# Mutating a minibinder against the DHH1 helicase

The target was the helicase ATP-binding domain of the ATP-dependent RNA helicase DHH1 from Cryptococcus neoformans var. neoformans serotype D.

Target sequence: IPMALTGRDILARAKNGTGKTASFIIPTLNRINTSLSHIQALILVPTRELALQTSQVCKTLGAHIPNLQVMITTGGTTLRDDILRLQQPVHILVGTPGRILDLGSKGIASLNKCGVFVMDEADKLLSEDFMPVIEQTLALCPQERQVMLFSATFPWTVKEFKDQHMVQPYEI

Starting binder sequence: HHHHNHHDKEKAEKKLLKNLYKLRKEFFKESKEVKKQGGFGFEAYFKYFMNSLQSITDEYEKALQ

Backbone model:
Amino acid sequence: IPMALTGRDILARAKNGTGKTASFIIPTLNRINTSLSHIQALILVPTRELALQTSQVCKTLGAHIPNLQVMITTGGTTLRDDILRLQQPVHILVGTPGRILDLGSKGIASLNKCGVFVMDEADKLLSEDFMPVIEQTLALCPQERQVMLFSATFPWTVKEFKDQHMVQPYEI
Amino acid sequence: HHHHNHHDKEKAEKKLLKNLYKLRKEFFKESKEVKKQGGFGFEAYFKYFMNSLQSITDEYEKALQ
């Protein structure tokens, strides 16, 4: 049985507001090794505005981590810009599901060593329309990955994702 | 009146960031201890971390009243 140190899956009921973003960013930062150049954490959010806010909190709380590289990708950047940015190391990728799947499925962003998978506002991310996008994106990550799911509500889509893709999550 | 509210918000935000930084450092240290012990105590420590974070954010919101 592998050691499930701080890598155990997390299922958290979190209301929108102060502190929610820090509650997943601090554990995510704990998993980053900046001596490695590949993407190690993926943070999925439903909107560009939340991606910008989340990226800024990552940079702020990670300011004392030398060489930490946080990239944001949403529908607001061009594919060419994303390709150029990914010529340099990226440790944490923050973005919206459609763009991230696009980059990952085309091999532009390599997710095959991304061991941390975070969903913020998962009740919005795991709509019936977006569930296949999320599942395809997760399939690009290693099978042994930490999944952290933060959601204000737990509709059937969130419960189904938990049952299918999370391993004995610590539920908060 | 207007300047007092802005100054109070700025003070509260500085304290929030300071407390989050301290919590981040504590989380990193305790995560290493949990890892050395083969994961023993993860659930209790993570619950403590979430409670600490809630306390920090509650203090911040109270200061904005």
């Amino acid at each position: 049985i592998p050691m499930a140190l701080t890598g155990r899956d997390i299922l958290a009921r979190a209301k929108n507001g102060t502190g929610k973003t820090a509650s997943f960013i601090i554990p995510t930062l704990n998993r980053i090794n900046t001596s490695l150049s590949h993407i190690q954490a993926l943070i999925l959010v439903p909107t560009r505005e939340l991606a910008l806010q989340t990226s800024q909190v990552c940079k702020t709380l990670g300011a004392h981590i030398p060489n930490l590289q946080v990239m944001i990708t949403t529908g607001g950047t061009t594919l060419r810009d994303d390709i150029l940015r990914l010529q340099q190391p990226v440790h944490i990728l923050v973005g919206t599901p459609g763009r991230i799947l696009d980059l990952g499925s085309k091999g532009i962003a390599s997710l095959n060593k991304c061991g941390v998978f975070v969903m913020d506002e998962a009740d919005k991310l795991l709509s019936e329309d977006f569930m296949p996008v999320i599942e395809q994106t997760l399939a690009l990550c290693p099978q042994e990955r930490q999944v952290m799911l933060f959601s204000a509500t737990f509709p059937w889509t969130v419960k189904e994702f938990k049952d299918q893709h999370m391993v004995q999550p610590y539920e908060i | 009146h207007h300047h007092h509210n802005h100054h109070d918000k700025e003070k509260a935000e500085k304290k929030l960031l300071k407390n989050l930084y301290k919590l981040r450092k504590e989380f990193f240290k305790e995560s290493k201890e949990v890892k050395k012990q083969g994961g023993f105590g993860f659930e209790a420590y993570f619950k403590y971390f979430m409670n600490s974070l809630q306390s920090i954010t509650d203090e911040y919101e109270k200061a904005l009243q």

All structures and binding effects here were computed, not measured.

## 1. Val34Phe

Val34Phe left computed binding about the same. In binder helix 1, Val34 had only grazed target Leu5, and the phenylalanine found no lasting partner. Binder Phe42 traded target Arg8 for Tyr170, while binder Glu43 lost its packing against that arginine and its backbone hydrogen bond to that tyrosine. The starting binder remained the parent sequence.

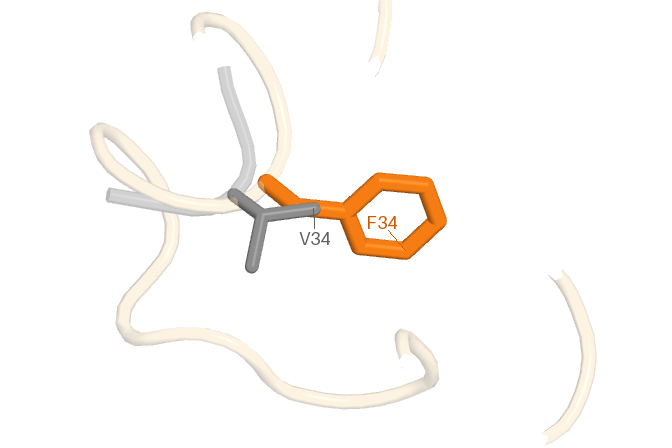
Val34Phe, with the old side chain gray and the new one orange; target residues, otherwise blue, are too distant to appear. These views use one predicted model apiece and draw its polar contacts as dashes; some don't hold up in repeat predictions, and the text doesn't count them.

## 2. Leu53Tyr

With Leu53Tyr, computed binding went down sharply. Leu53, in binder helix 2, had rested against target Ala22 and Ser23, and the variant could not be placed reliably. A bulky ring probably did not fit so close to that target helix.

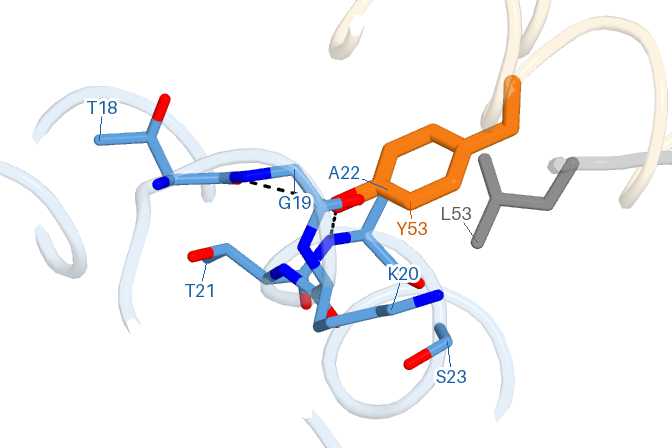
Leu53Tyr beside the target stretch from Thr18 to Ser23.

## 3. Gly39Tyr

The predicted effect of Gly39Tyr was negative. Gly39, in the loop between the binder's helices, had just brushed target Leu5. The new binding geometry was uncertain, but glycine allows backbone angles that other residues resist, and the turn may have needed them.

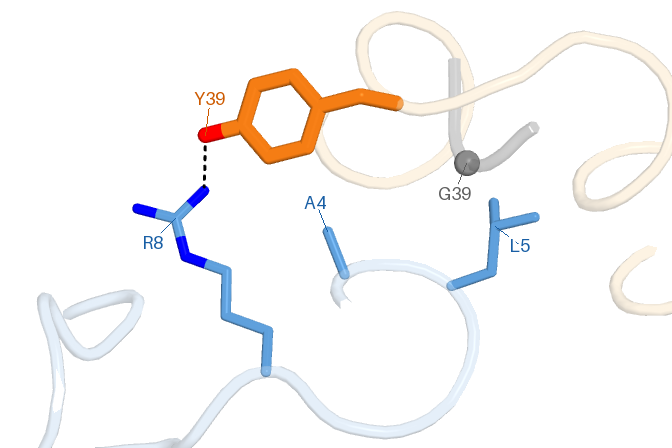
Gly39Tyr with target Ala4, Leu5 and Arg8.

## 4. Gly39Ile

Gly39Ile made the design less likely to bind, by the model. Again, no dependable complex emerged. Since both an aromatic and a branched side chain fared worse near target Leu5, losing glycine itself was a plausible cause.

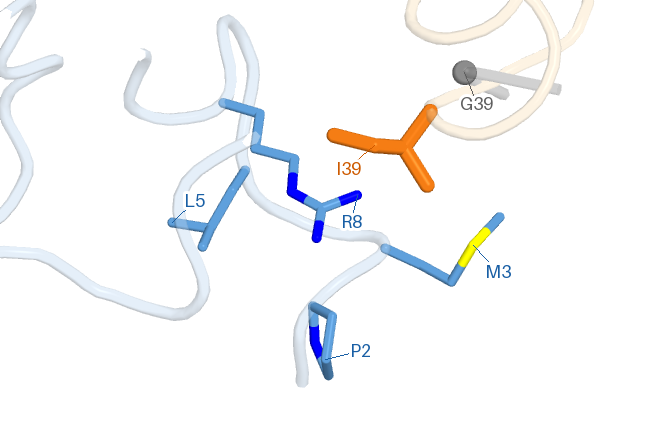
Gly39Ile with target Pro2, Met3, Leu5 and Arg8.

## 5. Thr57Leu

Computed binding went down with Thr57Leu. Thr57, in binder helix 2, had lain against target Gly19, while the leucine's contacts were unresolved. A glycine leaves polar backbone accessible, which may have suited a purely hydrophobic side chain poorly.

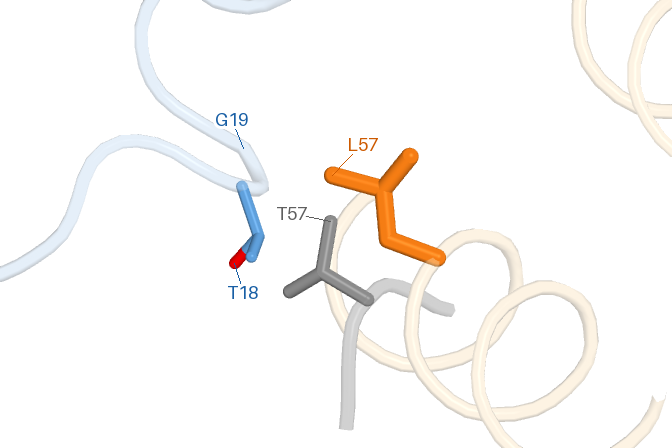
Thr57Leu near target Thr18 and Gly19.

## 6. Leu20Val/Phe28Leu

Leu20Val/Phe28Leu had a negative predicted effect. In binder helix 1, Leu20 had lightly touched target Ala22, Ile26 and Leu61, while binder Phe28 had covered target Leu29, Asn30 and Ile65. Shrinking both probably cost packing, but the variant's placement was doubtful and neither mutation was tested alone.

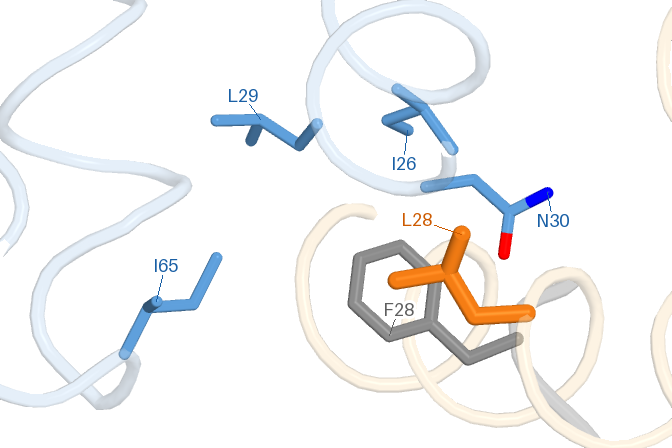
Phe28Leu, overlaid on the parent's pose, with target Ile26, Leu29, Asn30 and Ile65.

## 7. Tyr60Met

By the model, Tyr60Met was far less likely to bind. Tyr60, in binder helix 2, had no consistent target partner, and the variant had no clear binding mode. The contacts did not explain this loss.

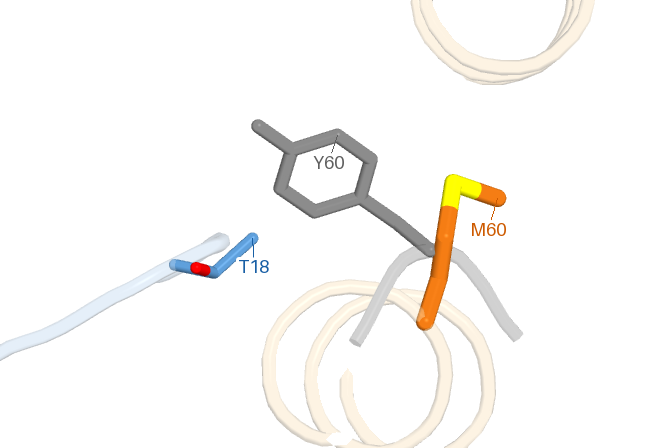
Tyr60Met, overlaid on the parent's pose, near target Thr18.

## 8. Lys35Leu/Leu53Lys

The predicted effect of Lys35Leu/Leu53Lys was strongly negative. Lys35, in binder helix 1, had only skimmed target Leu5, whereas binder Leu53 had sat against target Ala22 and Ser23. Burying a lysine's charge there could have been costly, although the complex was uncertain and either mutation might have contributed.

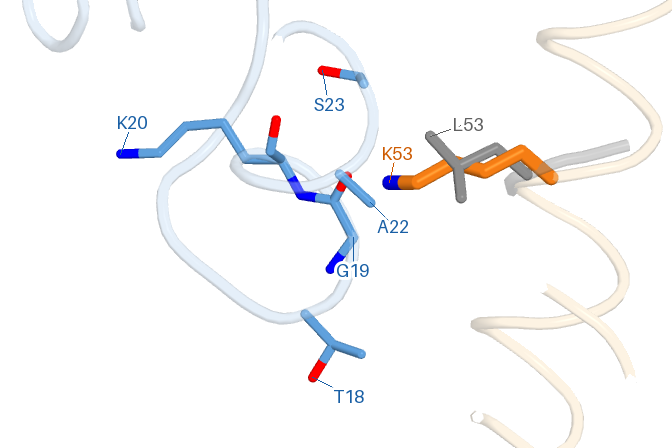
Leu53Lys, overlaid on the parent's pose, with target Gly19, Lys20, Ala22 and Ser23.

## 9. Lys35Phe

Lys35Phe lowered computed binding. The binder lysine's contact with target Leu5 had been marginal, and the ring could not be located with confidence. Both designs with a hydrophobic residue here lost ground, perhaps because this peripheral position preferred a well-solvated side chain.

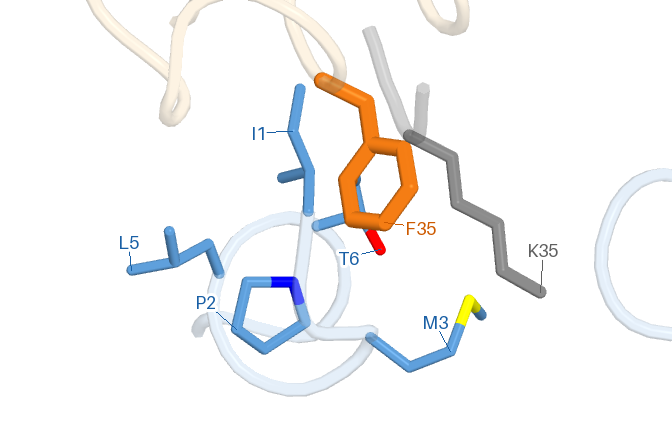
Lys35Phe with target Ile1, Pro2, Met3, Leu5 and Thr6.

## 10. Phe42Val

With Phe42Val, the design was less likely to bind, by the model. Phe42, early in binder helix 2, had leaned on target Arg8. The variant's pose was unsettled, but valine probably lacked the ring's reach and broad face.

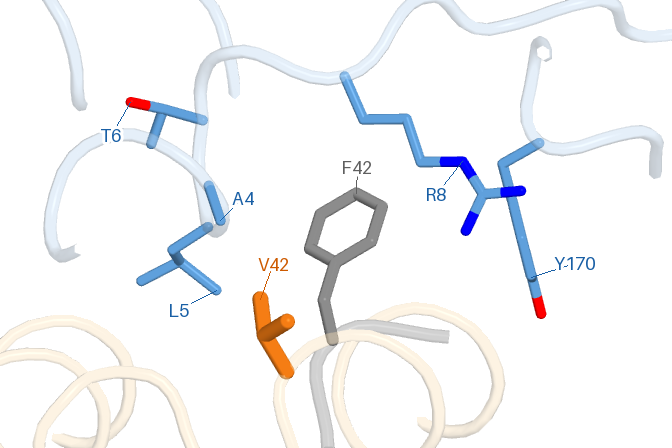
Phe42Val with target Leu5, Thr6, Arg8 and Tyr170.

## 11. Thr57Gln

Computed binding went up with Thr57Gln. Where the binder's threonine had simply rested on target Gly19, glutamine hydrogen-bonded to the backbone of target Thr18 and Gly19. Its longer reach and amide group plausibly supplied what threonine and leucine could not.

Elsewhere, binder Lys35 gained contact with target Thr6, while binder Phe42 and Glu43 stopped packing against target Arg8. This design became the parent sequence.

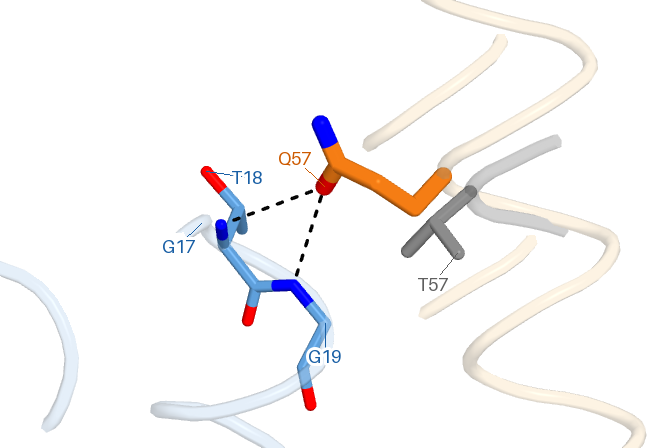
Thr57Gln beside target Gly17, Thr18 and Gly19.

## 12. Leu53Val

Leu53Val had a positive predicted effect. The binder's leucine had contacted target Ala22 and Ser23, whereas valine sat against Gly19 and Ser23. Binder Leu20 now settled onto target Ala22, although binder Gln57 lost its hydrogen bond to target Thr18.

A smaller hydrophobic residue may have let the helices seat better, consistent with the losses in the tyrosine and lysine designs. The mutation was carried forward.

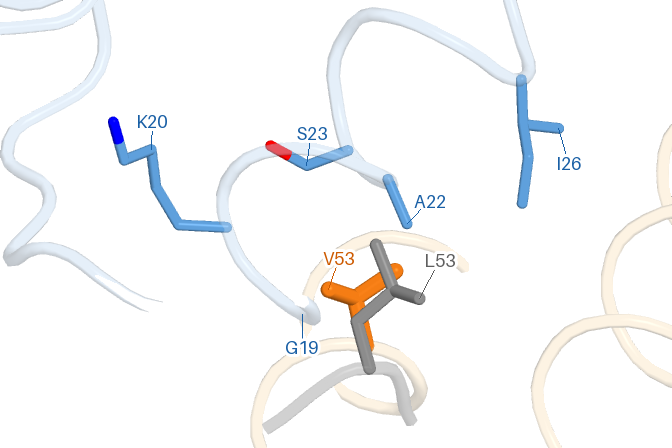
Leu53Val with target Gly19, Lys20, Ala22, Ser23 and Ile26.

## 13. Val34Phe

Added to the parent sequence carrying Leu53Val/Thr57Gln, Val34Phe made the design more likely to bind, by the model. Binder Val34 had no persistent contact, and phenylalanine only grazed target Thr6, but binder Lys47 gained packing against target Ile172.

The benefit may therefore have been indirect. The same mutation had been neutral in design 1, suggesting that its value depended on the surrounding sequence. This time it was kept.

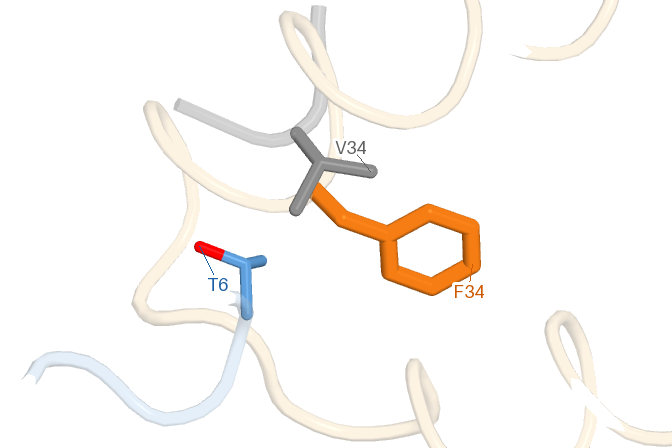
Val34Phe near target Thr6.

## 14. Phe49His

Phe49His sent computed binding far down. Phe49, in binder helix 2, had nestled against target Ser23, Ile26 and Pro27. No trustworthy arrangement emerged for histidine, whose smaller, more polar ring was probably a poor match for this largely hydrophobic patch.

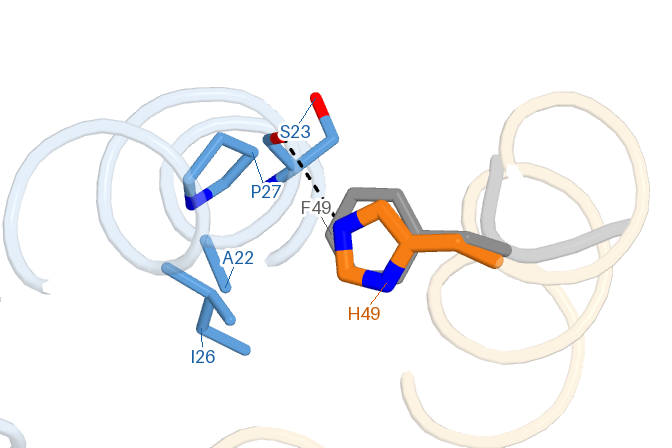
Phe49His with target Ala22, Ser23, Ile26 and Pro27.

## 15. Arg24Gln/Ser31Thr

The predicted effect of Arg24Gln/Ser31Thr was positive. In binder helix 1, Gln24 preserved arginine's packing against target Ile26 and its hydrogen bond to the backbone of target Leu61, so those contacts apparently needed no charge. Binder Thr31 gave up serine's hydrogen bond to target Asn30 and only brushed that residue and target Thr6.

Binder Tyr21 shifted its packing from target Thr60 to His64, and binder Phe28 added target Ile26. That rearrangement may have explained the gain, but neither mutation could be credited alone. Both entered the parent sequence.

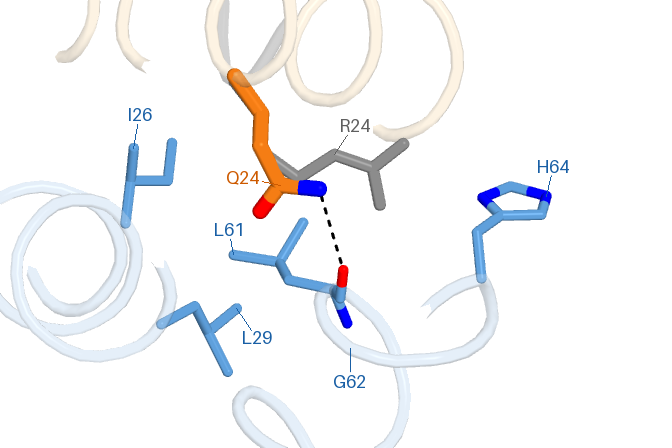
Arg24Gln with target Ile26, Leu29, Leu61, Gly62 and His64.

## 16. Phe27Ile

Phe27Ile left the design much less likely to bind, by the model. Phe27, in binder helix 1, had spanned target Ile26, Pro27 and Asn30, sharing a patch with binder Phe49. The variant's contacts were uncertain, but a short, branched side chain probably could not replace the flat ring.

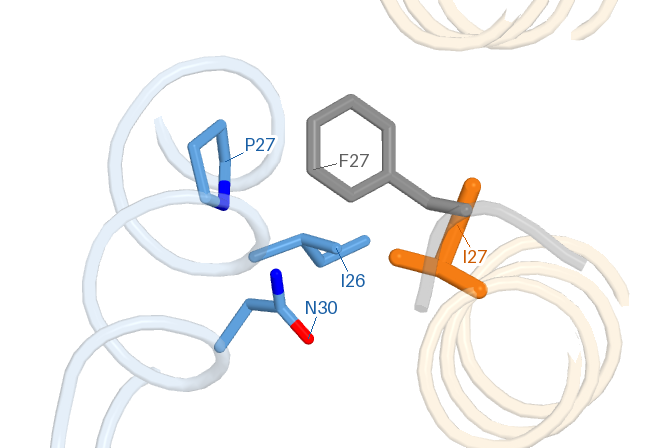
Phe27Ile with target Ile26, Pro27 and Asn30.

## 17. Gln54Arg

Computed binding dropped steeply with Gln54Arg. Gln54, in binder helix 2, had both lain against target Lys20 and hydrogen-bonded to it. Arginine's side chain cannot accept that bond and would bring two positive charges together, a plausible explanation although the variant had no reliable placement.

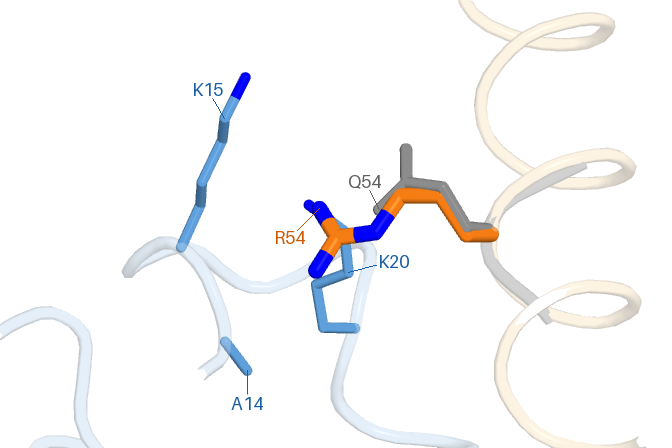
Gln54Arg, overlaid on the parent's pose, with target Ala14, Lys15 and Lys20.

## 18. Glu43Pro/Gln57Lys

Glu43Pro/Gln57Lys had a strongly negative predicted effect. In the parent sequence, Glu43 had rested on target Tyr170, and Gln57 on target Gly19. Proline may have disturbed binder helix 2, and lysine may have been repelled by target Lys20. With paired mutations and an ill-defined complex, the causes could not be separated.

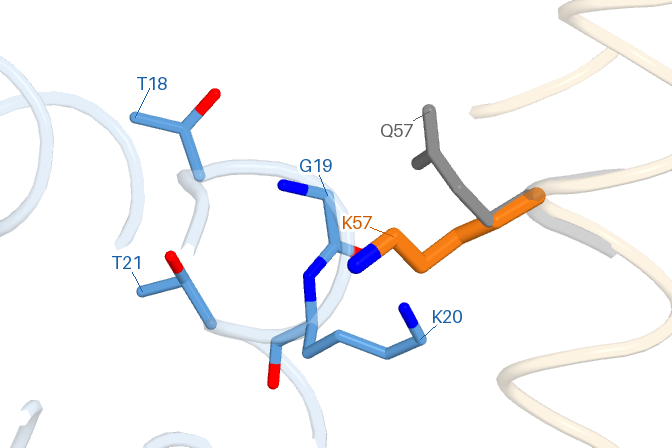
Gln57Lys, overlaid on the parent's pose, with target Thr18, Gly19, Lys20 and Thr21.

## The best design and what this target wants

Design 15 was the best overall, carrying Arg24Gln/Ser31Thr/Val34Phe/Leu53Val/Thr57Gln. Its computed binding was far above the starting binder's, and its interface was predicted with confidence.

Final binder sequence: HHHHNHHDKEKAEKKLLKNLYKLQKEFFKETKEFKKQGGFGFEAYFKYFMNSVQSIQDEYEKALQ

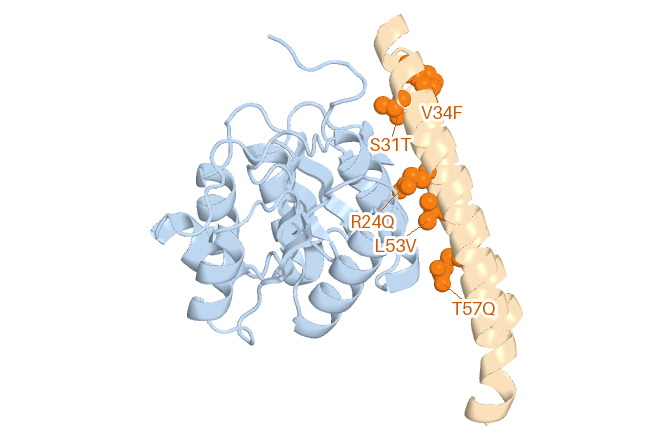
The final complex, with the target pale blue, the binder pale orange and side chains that differ from the start as orange spheres.

The predictions favored an aromatic core, with binder Phe27 and Phe49 over target Ile26 and Pro27, flanked by binder Phe28 and Phe46. Binder Phe46, Lys47 and Met50 extended the interface to target Ile172. On the other side, binder Leu20 packed against target Ala22 and Leu61, while binder Tyr21 and Gln24 hydrogen-bonded to the target backbone at Thr60 and Leu61, respectively.

Near target Gly19 and Lys20, the model preferred a small hydrophobic residue at binder position 53 and neutral amides at 54 and 57. Phenylalanine at binder position 34 helped only after other changes.

The predictions argued against shrinking the binder's interface phenylalanines or making them polar, adding bulk at 53, using leucine at 57, or placing positive charge near target Lys20. They also favored keeping binder Lys35, Gly39 and Tyr60, even though those residues made little direct contact.